User: The target is the BppU N-terminal domain-containing protein: MSNFVFKRGDTFNLNLQLVDMDDALQYPANDVRRAIDLTGYTFTSQVKTLDGTAVATLTCAVLNQSTQKGWLNVKSEASTAAWPLGLCQMDIKAVVSGTTQHTETLTFQVIDGVTA

The starting antibody Fv, numbered sequentially along each chain, is: VH: QVQLVESGGGVVRPGRSLRLSCAASGFTFSKFEMNWVRQAPGKGLEWVAYISFNGKYKYYRDSVKGRFTISRDDSKNTLYLQMNSLRTEDTAVYYCARGPQSFGDRLIRGMGLDVWGLGTTVTVSS VL: DIVMTQSPLSLSVTPGEPASISCRSSQSLQYGDAPPFLDWYLQKPGHSPQLLIYLASNRLSGVPDRFSGSGSGTEYTLKISRVEAEDVGVYYCMQDYQIPYTFGQGTKLEIK

Co-folded model of the target and the binder:
Amino acid sequence: MSNFVFKRGDTFNLNLQLVDMDDALQYPANDVRRAIDLTGYTFTSQVKTLDGTAVATLTCAVLNQSTQKGWLNVKSEASTAAWPLGLCQMDIKAVVSGTTQHTETLTFQVIDGVTA
Amino acid sequence: QVQLVESGGGVVRPGRSLRLSCAASGFTFSKFEMNWVRQAPGKGLEWVAYISFNGKYKYYRDSVKGRFTISRDDSKNTLYLQMNSLRTEDTAVYYCARGPQSFGDRLIRGMGLDVWGLGTTVTVSS
Amino acid sequence: DIVMTQSPLSLSVTPGEPASISCRSSQSLQYGDAPPFLDWYLQKPGHSPQLLIYLASNRLSGVPDRFSGSGSGTEYTLKISRVEAEDVGVYYCMQDYQIPYTFGQGTKLEIK
């Protein structure tokens, strides 16, 4: 069983690639040529407790689309040391050409580290 | 909590069939790519099969093509591996493993196989 | 198929000392300057594998910061800055750059 845990005070940082699963592309499902040009996308992301209390707004940076097509970085620029202990949740909201979509909600447990 | 639990393993003679199941809970199964990975006794990990979140793409390692079929039933949150014409070389612990999540008609890559089941043992012997 | 080669195949380490495991691929695991599709897994004795590091250097949440990954192109390294008893097991690199996905042979880490 895998449970996601996050030690507060650590860097919260995600790198991910968006690929297009449209059948018309006729590439294998995991082919890098399915990468989506993220030009024109707006990404936002928040961390909240399960009851909806705001914890953090994450910075979403679209990487250089000519050399790193489809790549997005999502991170906390602020320190995570004050994040509340217990279950938190996040997702990523994407807006392009008036269409809004959210990723699946990621739930994770915030804990203290052993080393100060 | 996110969990994967395999079942359906057993001891069979060569040439026979088994169907493995992997029950998923704690996440929206229909939005994730799924894999089977196996491990022969005393050996390393070996990827076996992949199925896309929408079920349209299925891929297999060469040694099992034509004999194994991966499938999913999203209404039951269950991944399957139908194993036909079993050989002694197929003896292994079989794991299901969760792959990338979908995002609308898109797939988010980069997180590897982040959730693994406990495994189910398949023994093929005379 | 992309062949993944690990070295060493076994390590015996005194607790508190560093360990280093290398993984080489038969072709590049990155498209241009993009992050490489190279993951590291640990299989503790009697357990299923667990993901430690994805995209060569990104630690999964909950993985101790004594684990670090690096590398690009065809050469990758997993380092443990101070080995603890709980780190015992077999470490695997895997590429998910292209089908079929392939693992290295594994590196068994033991405590002296």

Reply: All structures and binding effects discussed here are computed predictions, not measurements.

User: What does light-chain Y97F do?

Reply: It is predicted to be harmless but no help. In CDR-L3, tyrosine only grazes target N30, while phenylalanine rests against target V32. The starting design remains the running best.

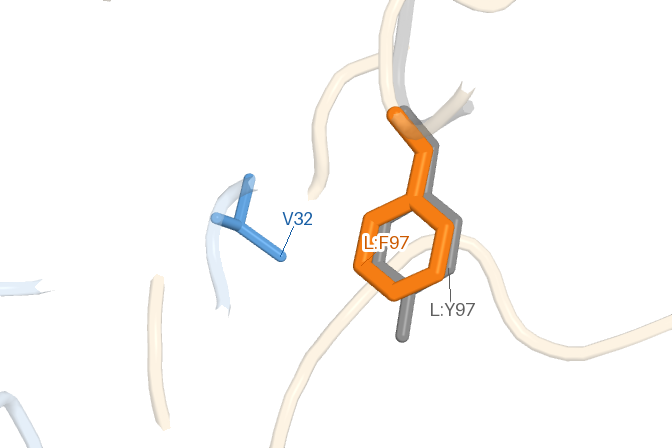
Light-chain Y97F beside target V32, with the old side chain gray, the new one orange and target residues blue. Here and below, any dashes link polar atoms that lie close in one sampled model; a bond that most other predictions lack is treated as absent in the text.

User: What about heavy-chain L107D with light-chain F37L and I99R?

Reply: They are expected to reduce affinity, and no reliable complex emerges. Heavy-chain L107 in CDR-H3 lies against target V19 and M21, a nonpolar surface that probably suits aspartate poorly. Light-chain F37 meets target W71 and light-chain I99 skims target N30, so blame may be shared.

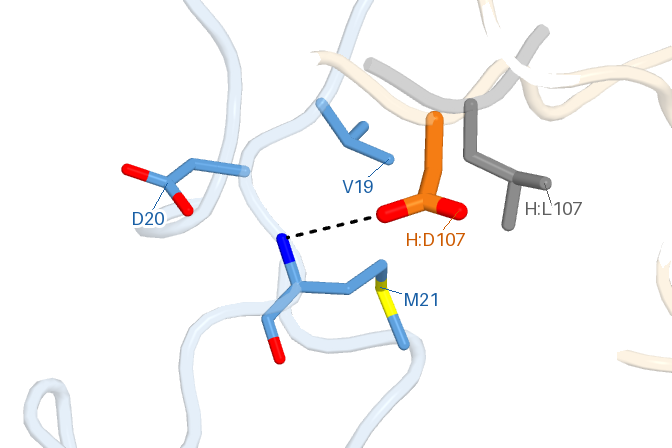
Heavy-chain L107D near target V19, D20 and M21.

User: And heavy-chain Y59M with D105W?

Reply: This pair is predicted to diminish binding greatly, leaving the antibody's placement uncertain. Heavy-chain Y59 in CDR-H2 touches target P28 and hydrogen-bonds to the target A29 backbone, using a hydroxyl that methionine lacks. Heavy-chain D105 pairs backbones with target M21, which a bulky tryptophan might disturb.

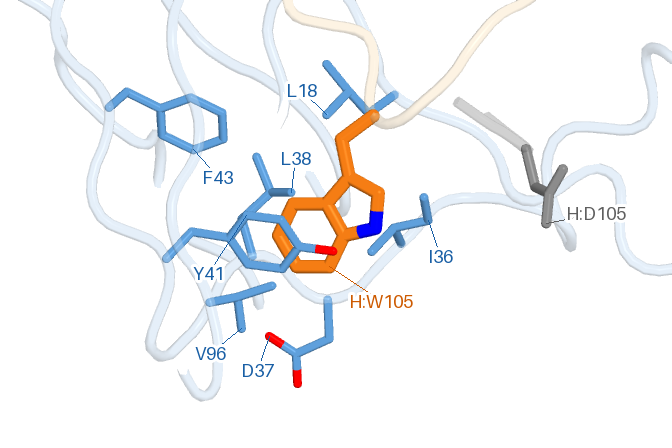
Heavy-chain D105W laid onto the earlier design's pose, near target L18, I36 and Y41.

User: How do heavy-chain F103S, D105V and R106W fare?

Reply: They are predicted to be harmful, with no dependable structure. Heavy-chain F103 nestles among target L18, A94, Q101 and T103, while heavy-chain R106 hydrogen-bonds to target Y41 and Q101. Serine probably underfills the ring's space, though no replacement is isolated.

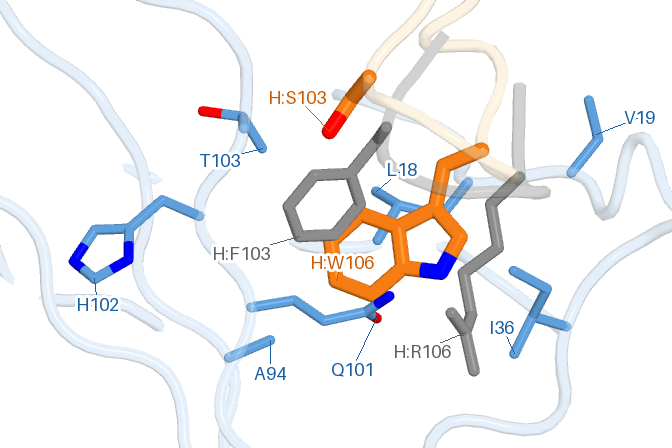
Heavy-chain R106W and F103S among target L18, I36, A94 and T103.

User: What if heavy-chain Y50F and D105W accompany light-chain F37S?

Reply: That variant is expected to reduce affinity sharply and cannot be placed reliably. In the running best, heavy-chain Y50 touches target A29 and light-chain F37 meets target W71. Losing the latter ring may matter, and heavy-chain D105W is suspect after appearing in two large setbacks.

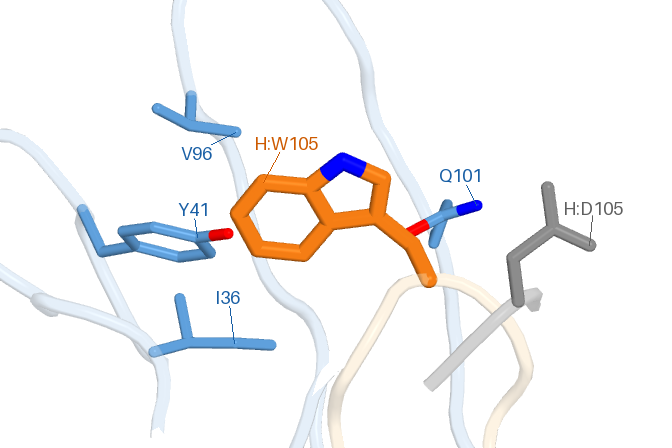
Heavy-chain D105W overlaid on the earlier design's pose, near target I36, Y41 and V96.

User: What comes of heavy-chain R106Q with light-chain Y31F?

Reply: Predicted binding is about the same, so neither is kept. Glutamine retains the contact with target I36 and hydrogen bond to target Y41, losing the bond to target Q101. Either light-chain ring touches target V32. The arginine's charge therefore seems dispensable.

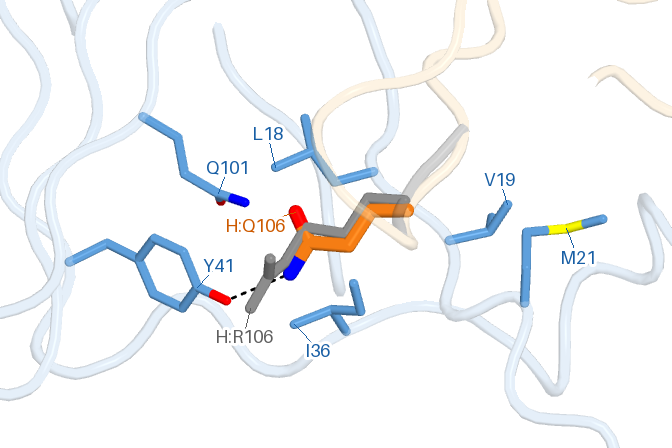
Heavy-chain R106Q with target I36, Y41 and Q101.

User: And light-chain P35F?

Reply: It is predicted to boost binding and becomes the running best. This CDR-L1 proline touches only target W71, whereas phenylalanine also reaches target N15 and L63. The larger ring plausibly buries more surface, outweighing small heavy-chain contact losses. Light-chain S61 also gains a hydrogen bond to the target V5 backbone.

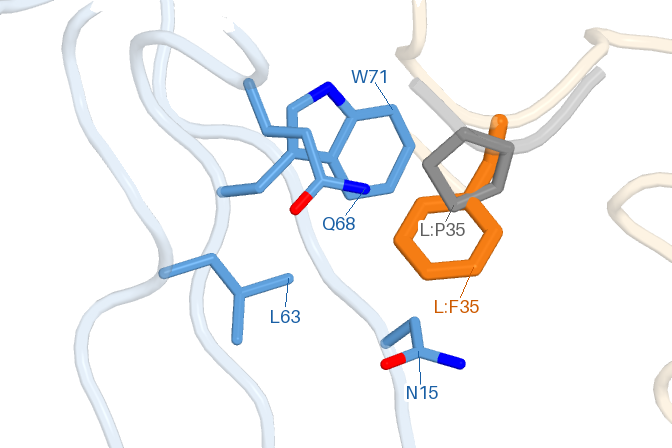
Light-chain P35F with target N15, L63 and W71.

User: What do heavy-chain K31R and G112D do?

Reply: Together they are expected to enhance affinity, and both carry forward. The CDR-H1 lysine hardly reaches target E104, but arginine forms a salt bridge with it and hydrogen-bonds to the target H102 backbone. Its broad charged tip seems suited to spanning both. Heavy-chain position 112 makes no stable target contact either way, yet could contribute indirectly.

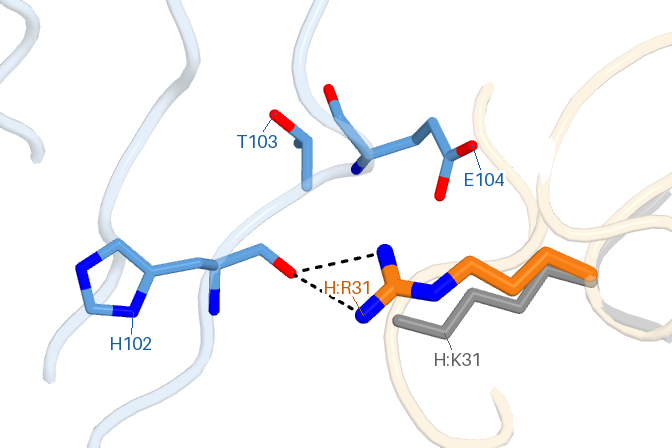
Heavy-chain K31R alongside target H102, T103 and E104.

User: How about light-chain A34D?

Reply: It is predicted to be neutral and is not adopted. Aspartate keeps alanine's contact with target W71 and adds a hydrogen bond to it, perhaps only repaying the cost of shedding water.

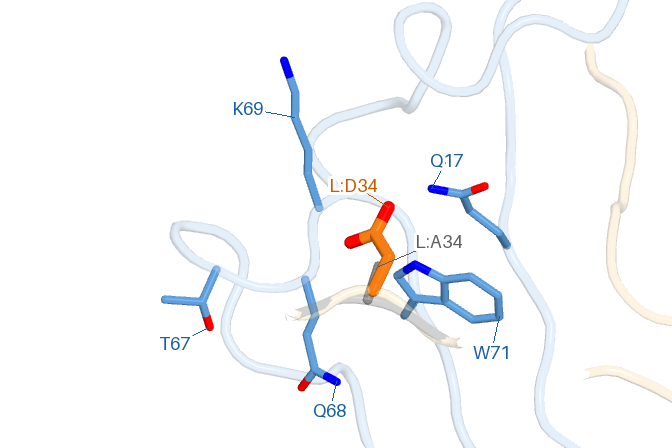
Light-chain A34D near target Q68 and W71.

User: What happens with heavy-chain E33W, I108F and R109Y?

Reply: They are predicted to be very harmful. Tryptophan reaches target M21 and A29, where glutamate merely brushed target N30, and phenylalanine adds target L18 and L72. However, tyrosine loses arginine's contact with target V19 and bond to the target N30 backbone. Heavy-chain Y57 and Y59 also lose hydrogen bonds, suggesting that the added bulk displaces CDR-H2.

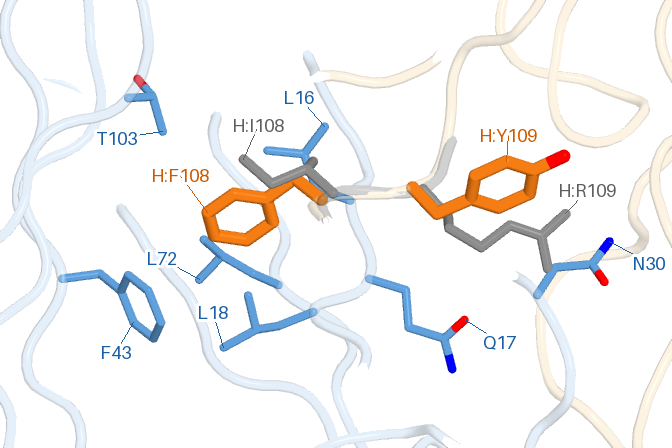
Heavy-chain R109Y and I108F among target Q17, L18, N30 and L72.

User: And heavy-chain Q101E and D105I with light-chain F35I?

Reply: Expected affinity falls steeply, with no trustworthy arrangement. Heavy-chain Q101 hydrogen-bonds to the backbone of target E104, whose charge might repel glutamate. The variant also removes the light-chain ring spanning target N15, L63 and W71, and makes heavy-chain position 105, near target M21, hydrophobic. Any of these could contribute.

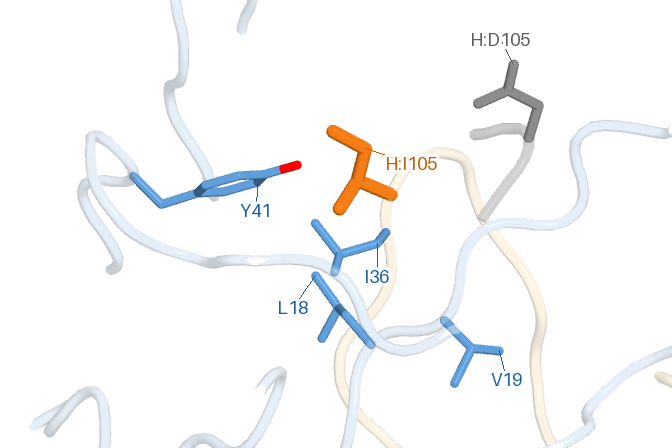
Heavy-chain D105I superimposed on the earlier design's pose, near target L18, V19, I36 and Y41.

User: What about heavy-chain Q101N alone?

Reply: It is predicted to diminish binding. Asparagine loses the hydrogen bond to the target E104 backbone, probably because it is too short. Heavy-chain T28, R31 and F32 also lose contacts around target H102 and E104.

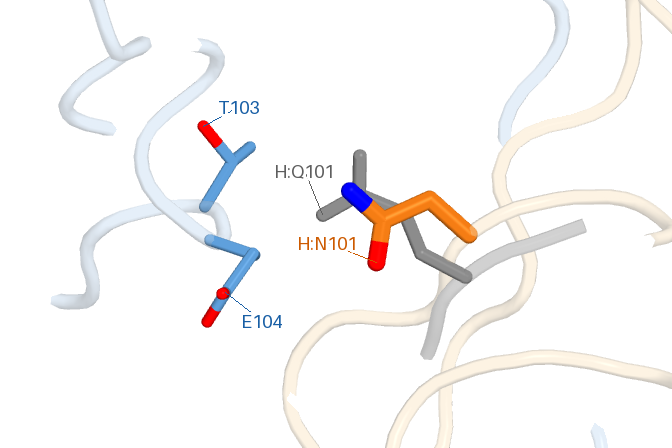
Heavy-chain Q101N beside target T103 and E104.

User: How does heavy-chain I108L fare with light-chain S61I and Y97L?

Reply: The combination is predicted to be helpful and becomes the running best. Light-chain I61 in CDR-L2 gives up serine's contact with target F4 and bond to target V5, but lies against target F6 and F12, aromatic partners suited to a nonpolar side chain. Heavy-chain L108 trades target L16 and T103 for L18, while light-chain L97 still touches target V32. The credit cannot be divided.

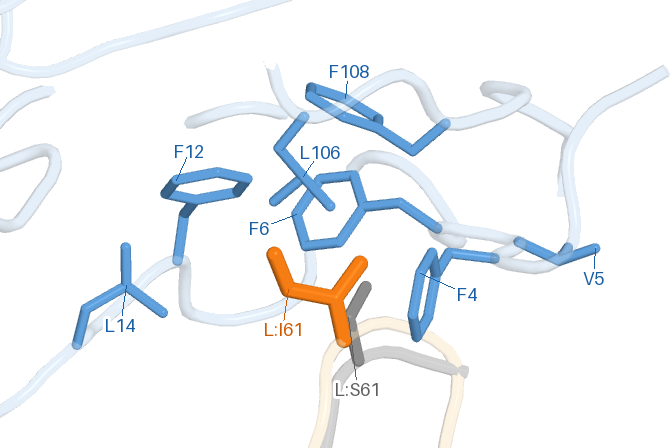
Light-chain S61I among target F4, V5, F6 and F12.

User: What does light-chain Y31P do?

Reply: Affinity is expected to hold steady, and the running best stays. Proline loses tyrosine's contacts with target V32 and R33, suggesting that they contribute little.

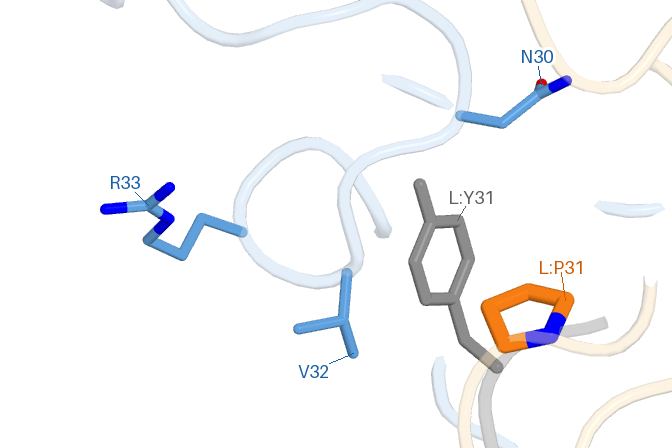
Light-chain Y31P near target N30, V32 and R33.

User: And light-chain Y101R?

Reply: It is predicted to be harmless, though not carried forward. The CDR-L3 tyrosine hydrogen-bonds to target N30, while arginine finds no lasting partner. New contacts elsewhere, including light-chain I99 against target N30, may compensate.

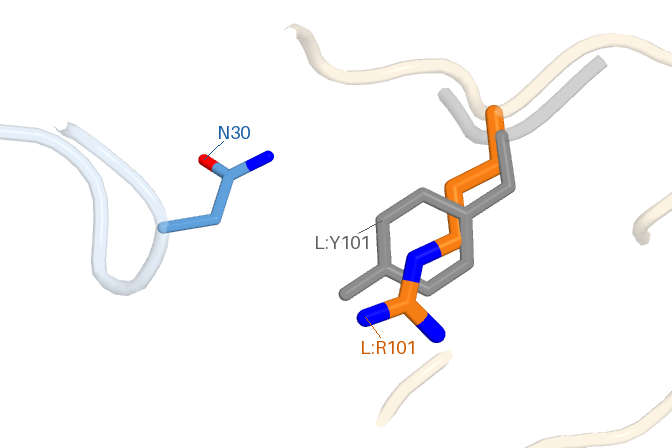
Light-chain Y101R with target N30.

User: What about heavy-chain L108R?

Reply: This replacement is expected to reduce affinity severely, and the modelled complex becomes unreliable. Leucine sits against target L18, so arginine probably forces a long, charged side chain into nonpolar surroundings.

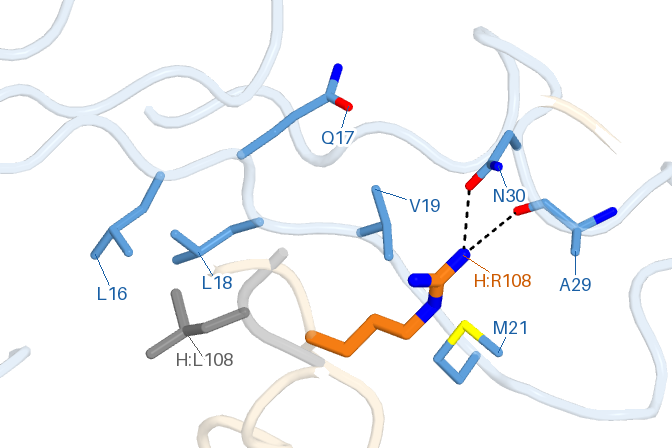
Heavy-chain L108R near target L16, Q17, L18 and V19.

User: How do heavy-chain F32L and light-chain N58R fare?

Reply: They are predicted to diminish binding. Leucine loses the ring's contact with target E104. In CDR-L2, asparagine hydrogen-bonds to target N13 and N15, which arginine only skims. Either loss could explain the decline.

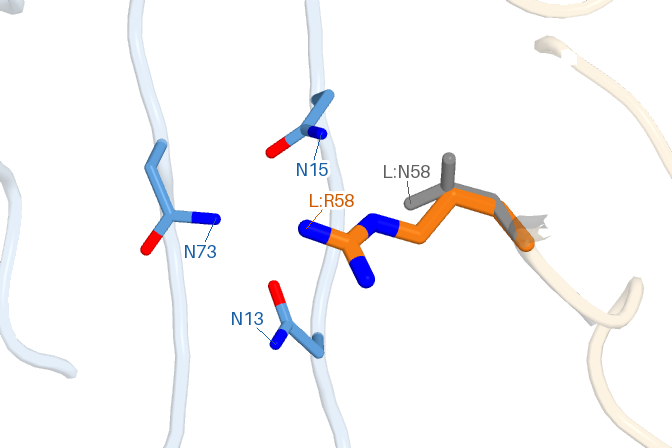
Light-chain N58R beside target N13, N15 and N73.

User: Which design is best overall?

Reply: It carries heavy-chain K31R, I108L and G112D with light-chain P35F, S61I and Y97L, and is predicted to bind far better than the start: VH: QVQLVESGGGVVRPGRSLRLSCAASGFTFSRFEMNWVRQAPGKGLEWVAYISFNGKYKYYRDSVKGRFTISRDDSKNTLYLQMNSLRTEDTAVYYCARGPQSFGDRLLRGMDLDVWGLGTTVTVSS VL: DIVMTQSPLSLSVTPGEPASISCRSSQSLQYGDAFPFLDWYLQKPGHSPQLLIYLASNRLIGVPDRFSGSGSGTEYTLKISRVEAEDVGVYYCMQDLQIPYTFGQGTKLEIK

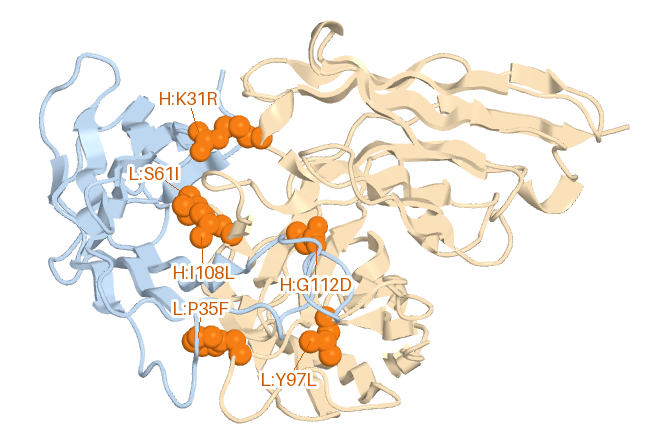
The final complex, with the target pale blue, the binder pale orange and side chains differing from the start as orange spheres.

User: What does this target want from a binder?

Reply: The predictions favor a CDR-H3 whose backbone pairs with target Q17 and V19 through heavy-chain R109 and L107, with nonpolar heavy-chain F103, L107 and L108 covering target L18, V19 and M21. They favor an aromatic at light-chain 35, by target L63 and W71. Combined replacements also point to a hydrophobic residue at light-chain 61 and arginine at heavy-chain 31. Heavy-chain Q101 appears to need its full reach, and heavy-chain F32, light-chain N58 and the hydrogen-bonding CDR-H2 tyrosines look worth preserving.

The predictions disfavor arginine at heavy-chain 108 and, less certainly, charge at heavy-chain 107, hydrophobic residues at heavy-chain 105, and several new aromatics crowded around target L18 and N30.